User: The target is the signal recognition particle 19 kDa protein from Halobacterium salinarum.

Target sequence: MVENVIWPAYFDAALSRRDGRRVPMELAVEEPSIDEIATAVQQVGYDAVVERDVAYPRRHWDAAGRVLVKDADDAKNTLVQAVAAYVGALRD

Starting antibody Fv: VH: EVQLQQSGAELVRPGASVKLSCTASGFTFTKYAMHWVKQRPEQGLEWIGRILPIMDLIEYDPSFQGKATITADTSSNTAYLELSSLTSEDTAVYYCTRGDFALGLAMDYWGQGTSVTVSS VL: DIQMTQSPASLSASVGETVTITCRASGNIKNHLAWYQQKQGKSPQLLVYNANNLADGVPSRFSGSGSGTQYSLKINSLQPEDFGSYYCQHHVFKYLTTFGGGTKLEVK

A model of the two together, with the target as the first chain:
Amino acid sequence: MVENVIWPAYFDAALSRRDGRRVPMELAVEEPSIDEIATAVQQVGYDAVVERDVAYPRRHWDAAGRVLVKDADDAKNTLVQAVAAYVGALRD
Amino acid sequence: EVQLQQSGAELVRPGASVKLSCTASGFTFTKYAMHWVKQRPEQGLEWIGRILPIMDLIEYDPSFQGKATITADTSSNTAYLELSSLTSEDTAVYYCTRGDFALGLAMDYWGQGTSVTVSS
Amino acid sequence: DIQMTQSPASLSASVGETVTITCRASGNIKNHLAWYQQKQGKSPQLLVYNANNLADGVPSRFSGSGSGTQYSLKINSLQPEDFGSYYCQHHVFKYLTTFGGGTKLEVK
Repeated sequence: MVENVIWPAYFDAALSRRDGRRVPMELAVEEPSIDEIATAVQQVGYDAVVERDVAYPRRHWDAAGRVLVKDADDAKNTLVQAVAAYVGALRD
Repeated sequence: EVQLQQSGAELVRPGASVKLSCTASGFTFTKYAMHWVKQRPEQGLEWIGRILPIMDLIEYDPSFQGKATITADTSSNTAYLELSSLTSEDTAVYYCTRGDFALGLAMDYWGQGTSVTVSS
Repeated sequence: DIQMTQSPASLSASVGETVTITCRASGNIKNHLAWYQQKQGKSPQLLVYNANNLADGVPSRFSGSGSGTQYSLKINSLQPEDFGSYYCQHHVFKYLTTFGGGTKLEVK
């Protein structure tokens, strides 16, 4: 079973790429939540496991959690971009 | 109001190529997918492929690899389908249809269809 | 990839009857299934997405159900405008999408 870890920082419009954002600003959102990311992962077609109270390594003081994506076949870049697109659309 | 306006009917010879267009209005073109769907006379729907501008991604059904080329011009809100090396099997109506990420990319708005007739 | 098997291929019914059309997927599509209606000479229209969500403007006599690999579209109390063709489609992003073979619903 192959797992990819998805961090809220990946989508955060308030962060630079150096600070951990992994999508272009066009795909970024303000204050991304772990629950909306998990929902977006499910919309992409994967099972998601939410792990609350873990901190992104580059922001060890902020335990915003993470999402484990089960059996991910897509390249991580494609998965992250798809999740971002779904998060943006679901907010609208 | 969401609209997808497709180009006019085409009568083409075998072996030629044709490029169909689909001009979108009433929504932010780059935030949505655009699918192309083929329907031969008295037959079902066949998915050709899609373009997702926000992800810089174009995907095709394997049976249309090498036959179909999907492109878009975001400055004119227009998607294109080019069909090459035409045969009688390509005689069909071709639809463009919008995919909304909020609906899981289900096809919520459809163009009127473009009829392509390949005749010898 | 995921193959969609739709049945029946054709169906005759009278106005006022209730009909059910089914789709089977070759693998688990996690409720990412859409239904479309196409009236003769017209473009298809979205009826249902995500297995059981009605698209805007679709009458409540239409309902979708199912899970895993088995899905159904039910039409209660058929109206004259409901005759035409119906197609299922999986819309799982990680797979390339495919349509079912279609069901032609004709007046008896």

Model: All structures and binding effects here are computed, not measured, and may be mistaken.

User: Numbering each chain sequentially (H: heavy, L: light, target unprefixed), would you expect H:A33D/H:F101V to help engagement?

Model: Yes, it is predicted to help, and becomes the working design. In CDR-H1, H:D33 accepts a hydrogen bond from Y86, where alanine made no steady contact. In CDR-H3, the smaller H:V101 trades A85 for L90 while keeping Y86. The pose shifts: H:T28, H:K31 and H:Y32 reach D92, G88 and A89, while L:K94 loses backbone hydrogen bonds to V44 and G45. Either mutation could be responsible.

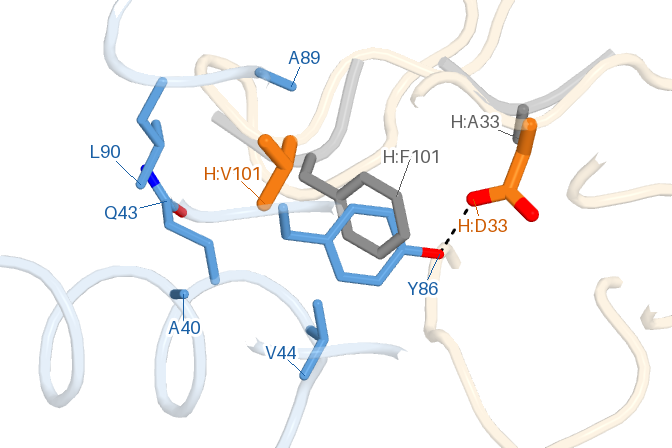
H:A33D/H:F101V near Y86 and L90, with the old binder overlaid on the new pose: old side chains gray, new ones orange, target residues blue. Each close-up shows one of several predicted models, with close polar atoms joined by dashes; the description keeps to bonds found in a majority of the models.

User: Does binding survive H:Y32F/H:I54P intact?

Model: No, predicted binding weakens greatly, with no reliable placement on the target. H:Y32 hydrogen-bonded to D92 and the A89 backbone, and phenylalanine lacks its hydroxyl. H:I54 rested against L27, and proline may distort CDR-H2.

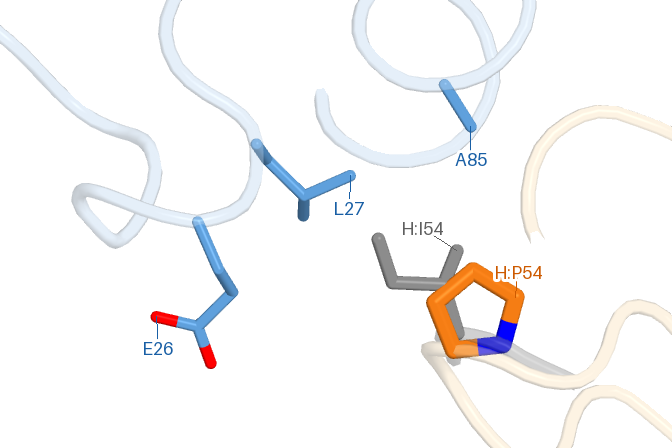
H:I54P near E26 and L27, overlaid on the earlier pose.

User: Does H:D33K/H:L105I reduce affinity?

Model: Yes, predicted affinity falls sharply, and the pose becomes uncertain. Lysine reverses the charge of Y86's hydrogen-bond partner. In CDR-H3, isoleucine branches nearer the backbone and may fit poorly where leucine met V44 and Y86.

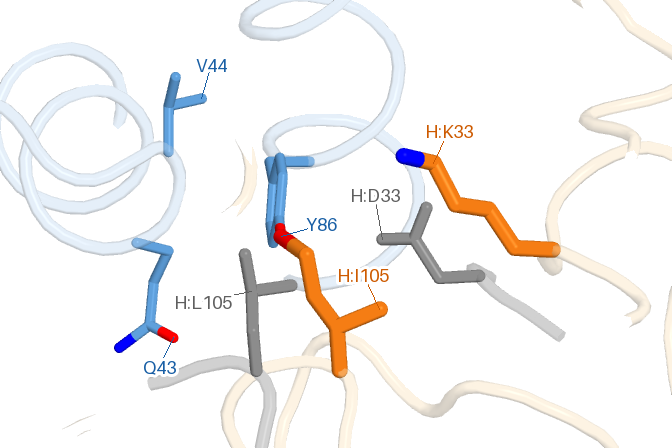
H:D33K/H:L105I near V44 and Y86.

User: Would you expect H:D33L/H:L52W to help?

Model: No, it should hinder engagement in the model. H:L33 cannot hydrogen-bond to Y86 and finds no steady partner, while the bulky H:W52 in CDR-H2 meets A85 instead of Y86. The binder shifts, losing the CDR-H1 contacts gained in the first round.

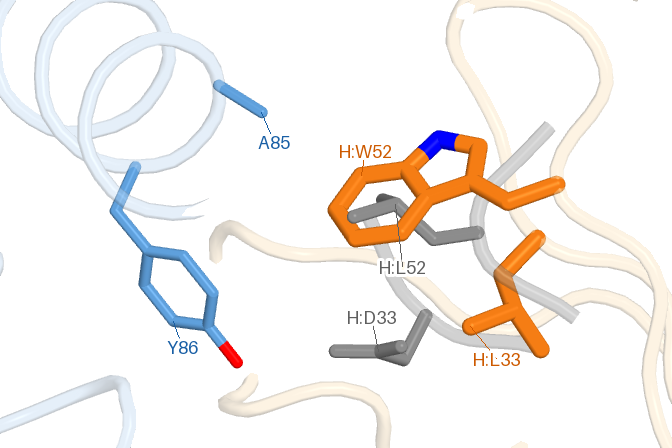
H:D33L/H:L52W beside A85 and Y86.

User: Does binding survive H:V101M/L:H32S?

Model: No, it is predicted to be much weaker. H:M101 touches A85 and Y86, as the original phenylalanine did, and gives up L90. In CDR-L1, the small L:S32 loses histidine's contact with G45. CDR-H1 again lets go of G88, A89 and D92, suggesting that this grip suits a compact residue at H:101.

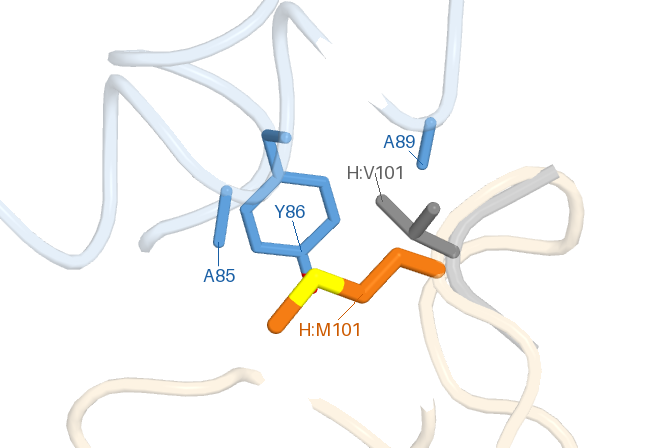
H:V101M near A85 and Y86, with the old binder overlaid on the new pose.

User: Does H:K31W/H:D33S lower affinity?

Model: Yes, computed affinity drops steeply, and no dependable pose emerges. H:K31 lay along A85 and G88, where a rigid indole may not fit. Serine may be too short to replace aspartate's bond to Y86.

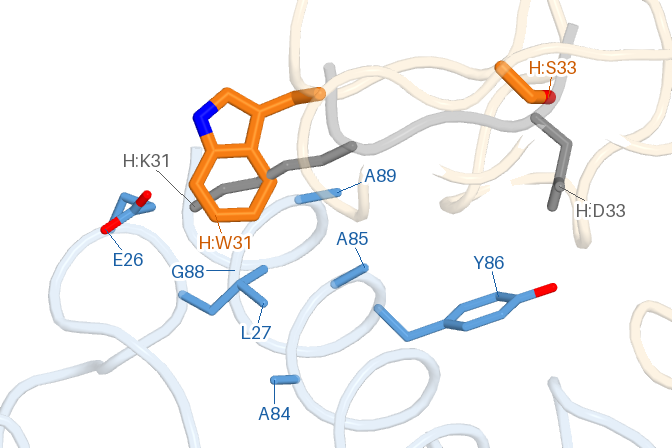
H:K31W/H:D33S near A85, Y86 and G88.

User: Should H:D33L/H:L105F help the binder engage?

Model: No, predicted engagement is far poorer, with no trustworthy placement. The Y86 hydrogen-bond partner is removed, and phenylalanine may crowd leucine's spot against V44 and Y86.

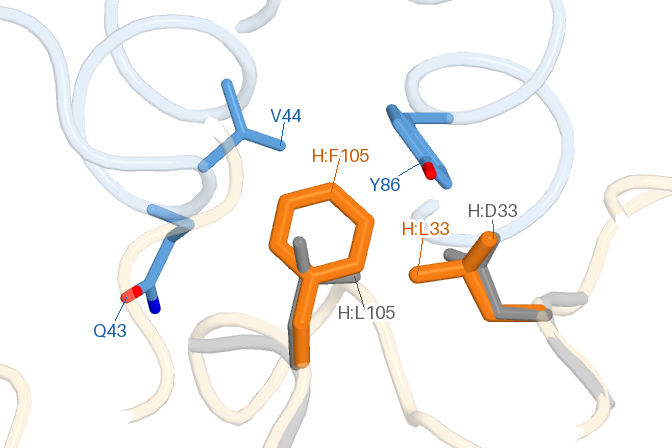
H:D33L/H:L105F near V44 and Y86, overlaid on the earlier pose.

User: Does binding come through H:L57F/L:V92T intact?

Model: Yes, and it is predicted to improve, so both mutations join the working design. In CDR-H2, H:F57 reaches T78, where leucine had no steady contact. In CDR-L3, L:T92 settles against G45, which valine only grazed. H:L52 adds A82, and L:H32 gains Q43 and a hydrogen bond to the Q42 backbone. The ring's reach and threonine's polarity beside exposed backbone may both contribute.

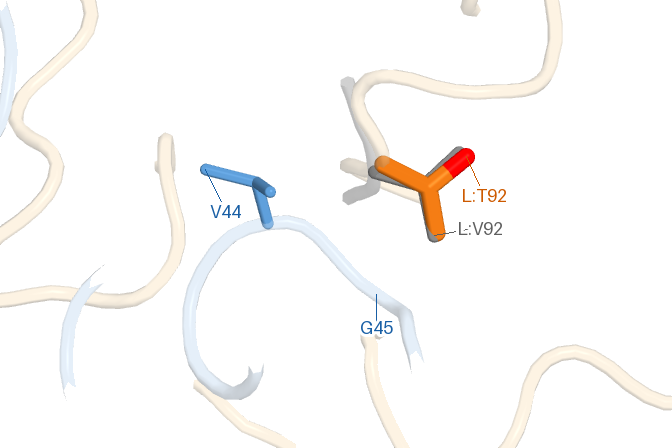
L:V92T beside V44 and G45.

User: Does H:T28P/L:Y95S reduce affinity?

Model: No, predicted affinity seems steady, and the working design stays. H:P28 still touches D92 without threonine's hydrogen bond, so that bond looks dispensable. Neither residue at L:95 contacts the target steadily. Nearby, L:T92 trades G45 for a hydrogen bond to the V44 backbone, and L:F93 loses T78 and L79.

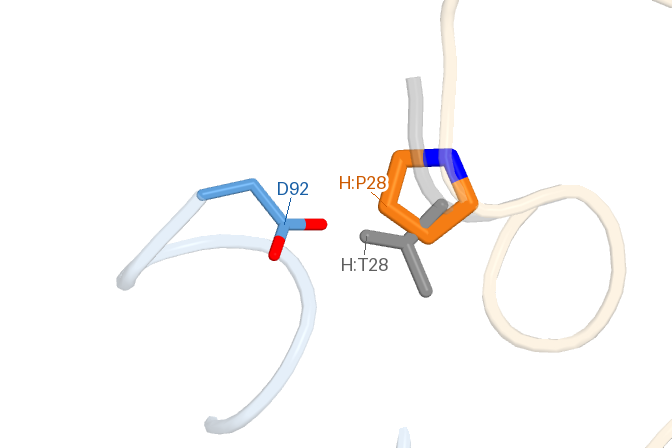
H:T28P beside D92.

User: Would you expect H:L103I/L:Y95S to help?

Model: No, modelled engagement seems unaffected, so neither is kept. Both leucine and isoleucine at H:103 merely brush Q43, and L:95 stays uninvolved. The same changes recur at L:T92 and L:F93, suggesting that the shared L:Y95S adjusts CDR-L3 indirectly.

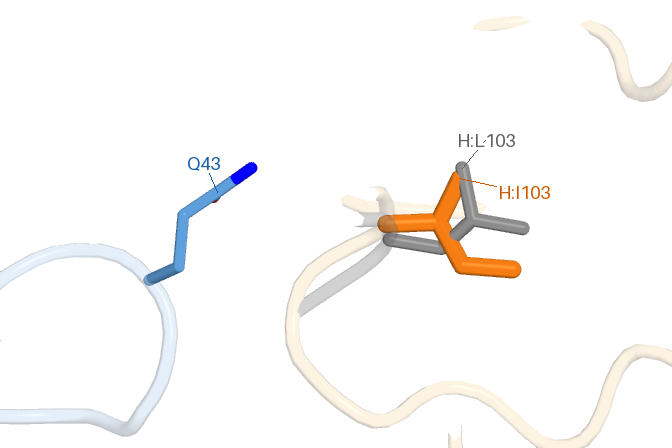
H:L103I beside Q43.

User: Does binding survive H:L52I/H:I54T?

Model: No, predicted binding weakens greatly. H:L52 sat against A82 and Y86, but isoleucine only skims A85 and Y86. The smaller, polar H:T54 keeps little of the hydrophobic contact with L27. H:K31 gains a salt bridge to D92, which apparently cannot offset the looser CDR-H2.

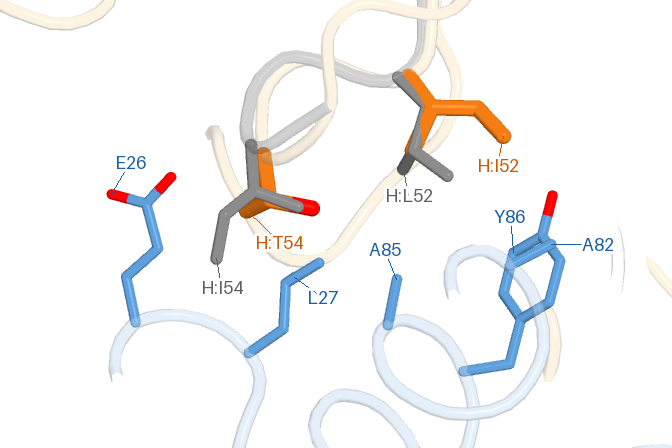
H:L52I/H:I54T near L27, A82, A85 and Y86.

User: Does H:G104F/L:F93R cost affinity?

Model: No, computed affinity is about level, and the working design is unchanged. H:F104 leans on Q43, which glycine hardly reached. L:R93 loses T78 and L79 but keeps V44, A82 and Y86, including the backbone hydrogen bond to V44. It adds a hydrogen bond to Y46 and a salt bridge to D74. Lost hydrogen bonds from L:H32, L:N50 and L:K94 may cancel these gains.

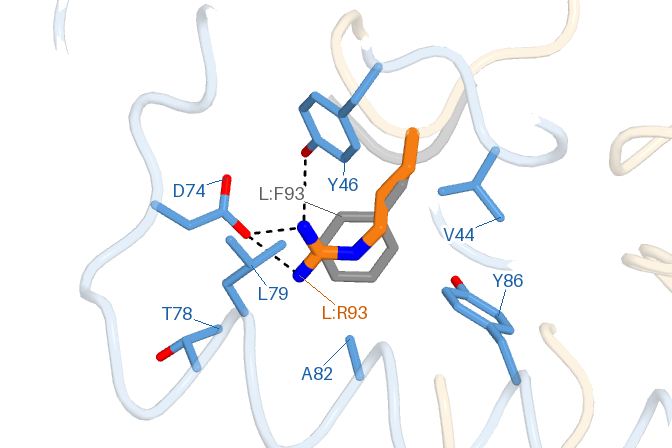
L:F93R among V44, Y46, D74, A82 and Y86.

User: Would you expect H:L105G/L:K94N to aid engagement?

Model: No, the prediction is much worse, and the binder finds no convincing position. Glycine removes the side chain that met V44 and Y86. L:K94 lay against Y46 and hydrogen-bonded to the D71 backbone, a span probably too long for asparagine.

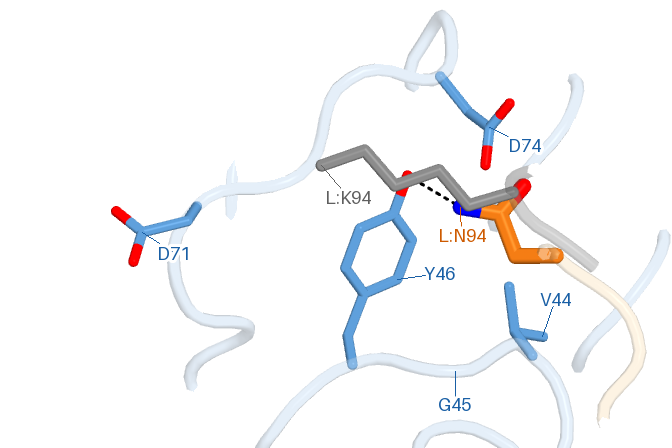
L:K94N near Y46 and D71.

User: Does binding stay intact with H:L52Y/H:G104Y?

Model: No, it is predicted to weaken severely. H:Y52 keeps Y86 but trades A82 for A85, and H:T28, H:K31 and H:Y32 lose contacts with D92, G88 and A89. H:Y104 rests on Q43, as phenylalanine did in a neutral round. That casts suspicion on H:L52Y, without isolating it.

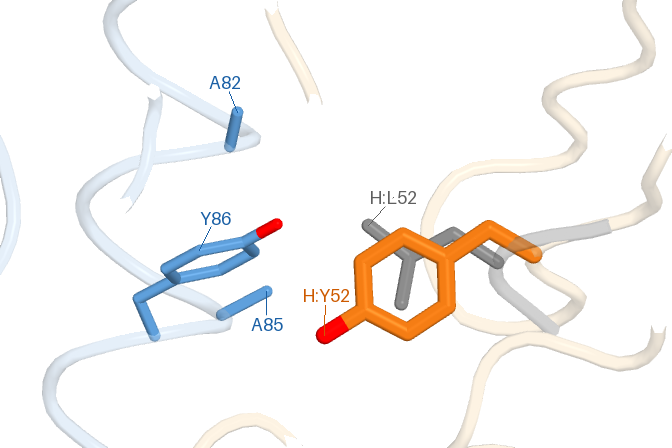
H:L52Y near A82, A85 and Y86.

User: Does H:D33T/L:K94Y reduce affinity?

Model: Yes, predicted affinity decreases sharply, leaving the pose unresolved. Threonine lacks the carboxylate that met Y86, and tyrosine lacks the flexible, charged chain that ran past Y46 to D71. Either loss could matter.

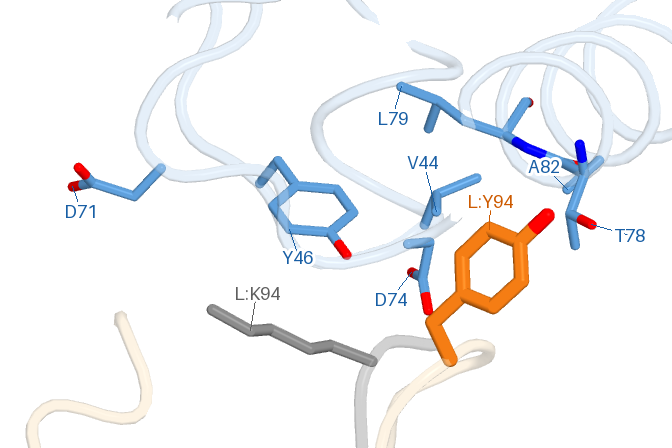
L:K94Y near Y46 and D71.

User: Which design is best overall, and what does this target want?

Model: The best carries H:A33D/H:F101V/H:L57F/L:V92T. It is predicted to bind far better than the start, with moderate confidence in its interface.

Final sequence: VH: EVQLQQSGAELVRPGASVKLSCTASGFTFTKYDMHWVKQRPEQGLEWIGRILPIMDFIEYDPSFQGKATITADTSSNTAYLELSSLTSEDTAVYYCTRGDVALGLAMDYWGQGTSVTVSS VL: DIQMTQSPASLSASVGETVTITCRASGNIKNHLAWYQQKQGKSPQLLVYNANNLADGVPSRFSGSGSGTQYSLKINSLQPEDFGSYYCQHHTFKYLTTFGGGTKLEVK

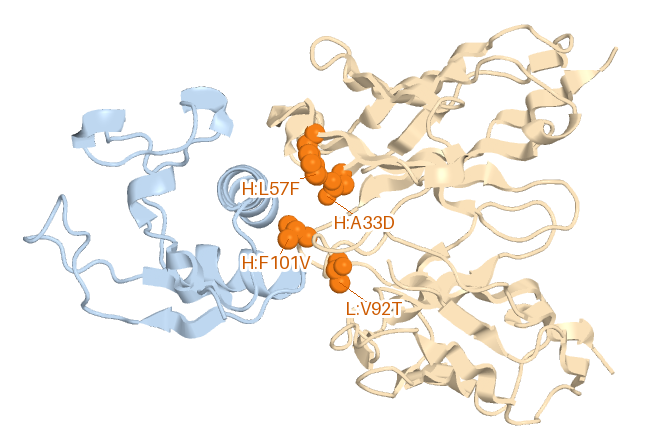
The final complex, with the target pale blue, the binder pale orange and the mutated side chains as orange spheres.

The predictions favor surrounding Y86, on the target's helix, with aspartate at H:33 for a hydrogen bond, leucines at H:52 and H:105, and a compact valine at H:101 that also reaches L90. They favor H:K31 along A85 and G88, H:Y32 bonding to A89 and D92, hydrophobic H:I54 against L27, and aromatic H:F57 against T78.

Around Q42 to D47, they favor polar partners: L:H32, L:T92, a long, charged L:K94 reaching D71, and the untested L:K30 opposite D47. L:93 keeps its backbone bond to V44 as either phenylalanine or arginine. H:28, H:103 and L:95 appear tolerant, and H:104 can take phenylalanine.

Because mutations come in pairs, each preference is an inference. The predictions argue most consistently against replacing H:D33 or L:K94, and against changing the size or branching of H:L52 and H:L105.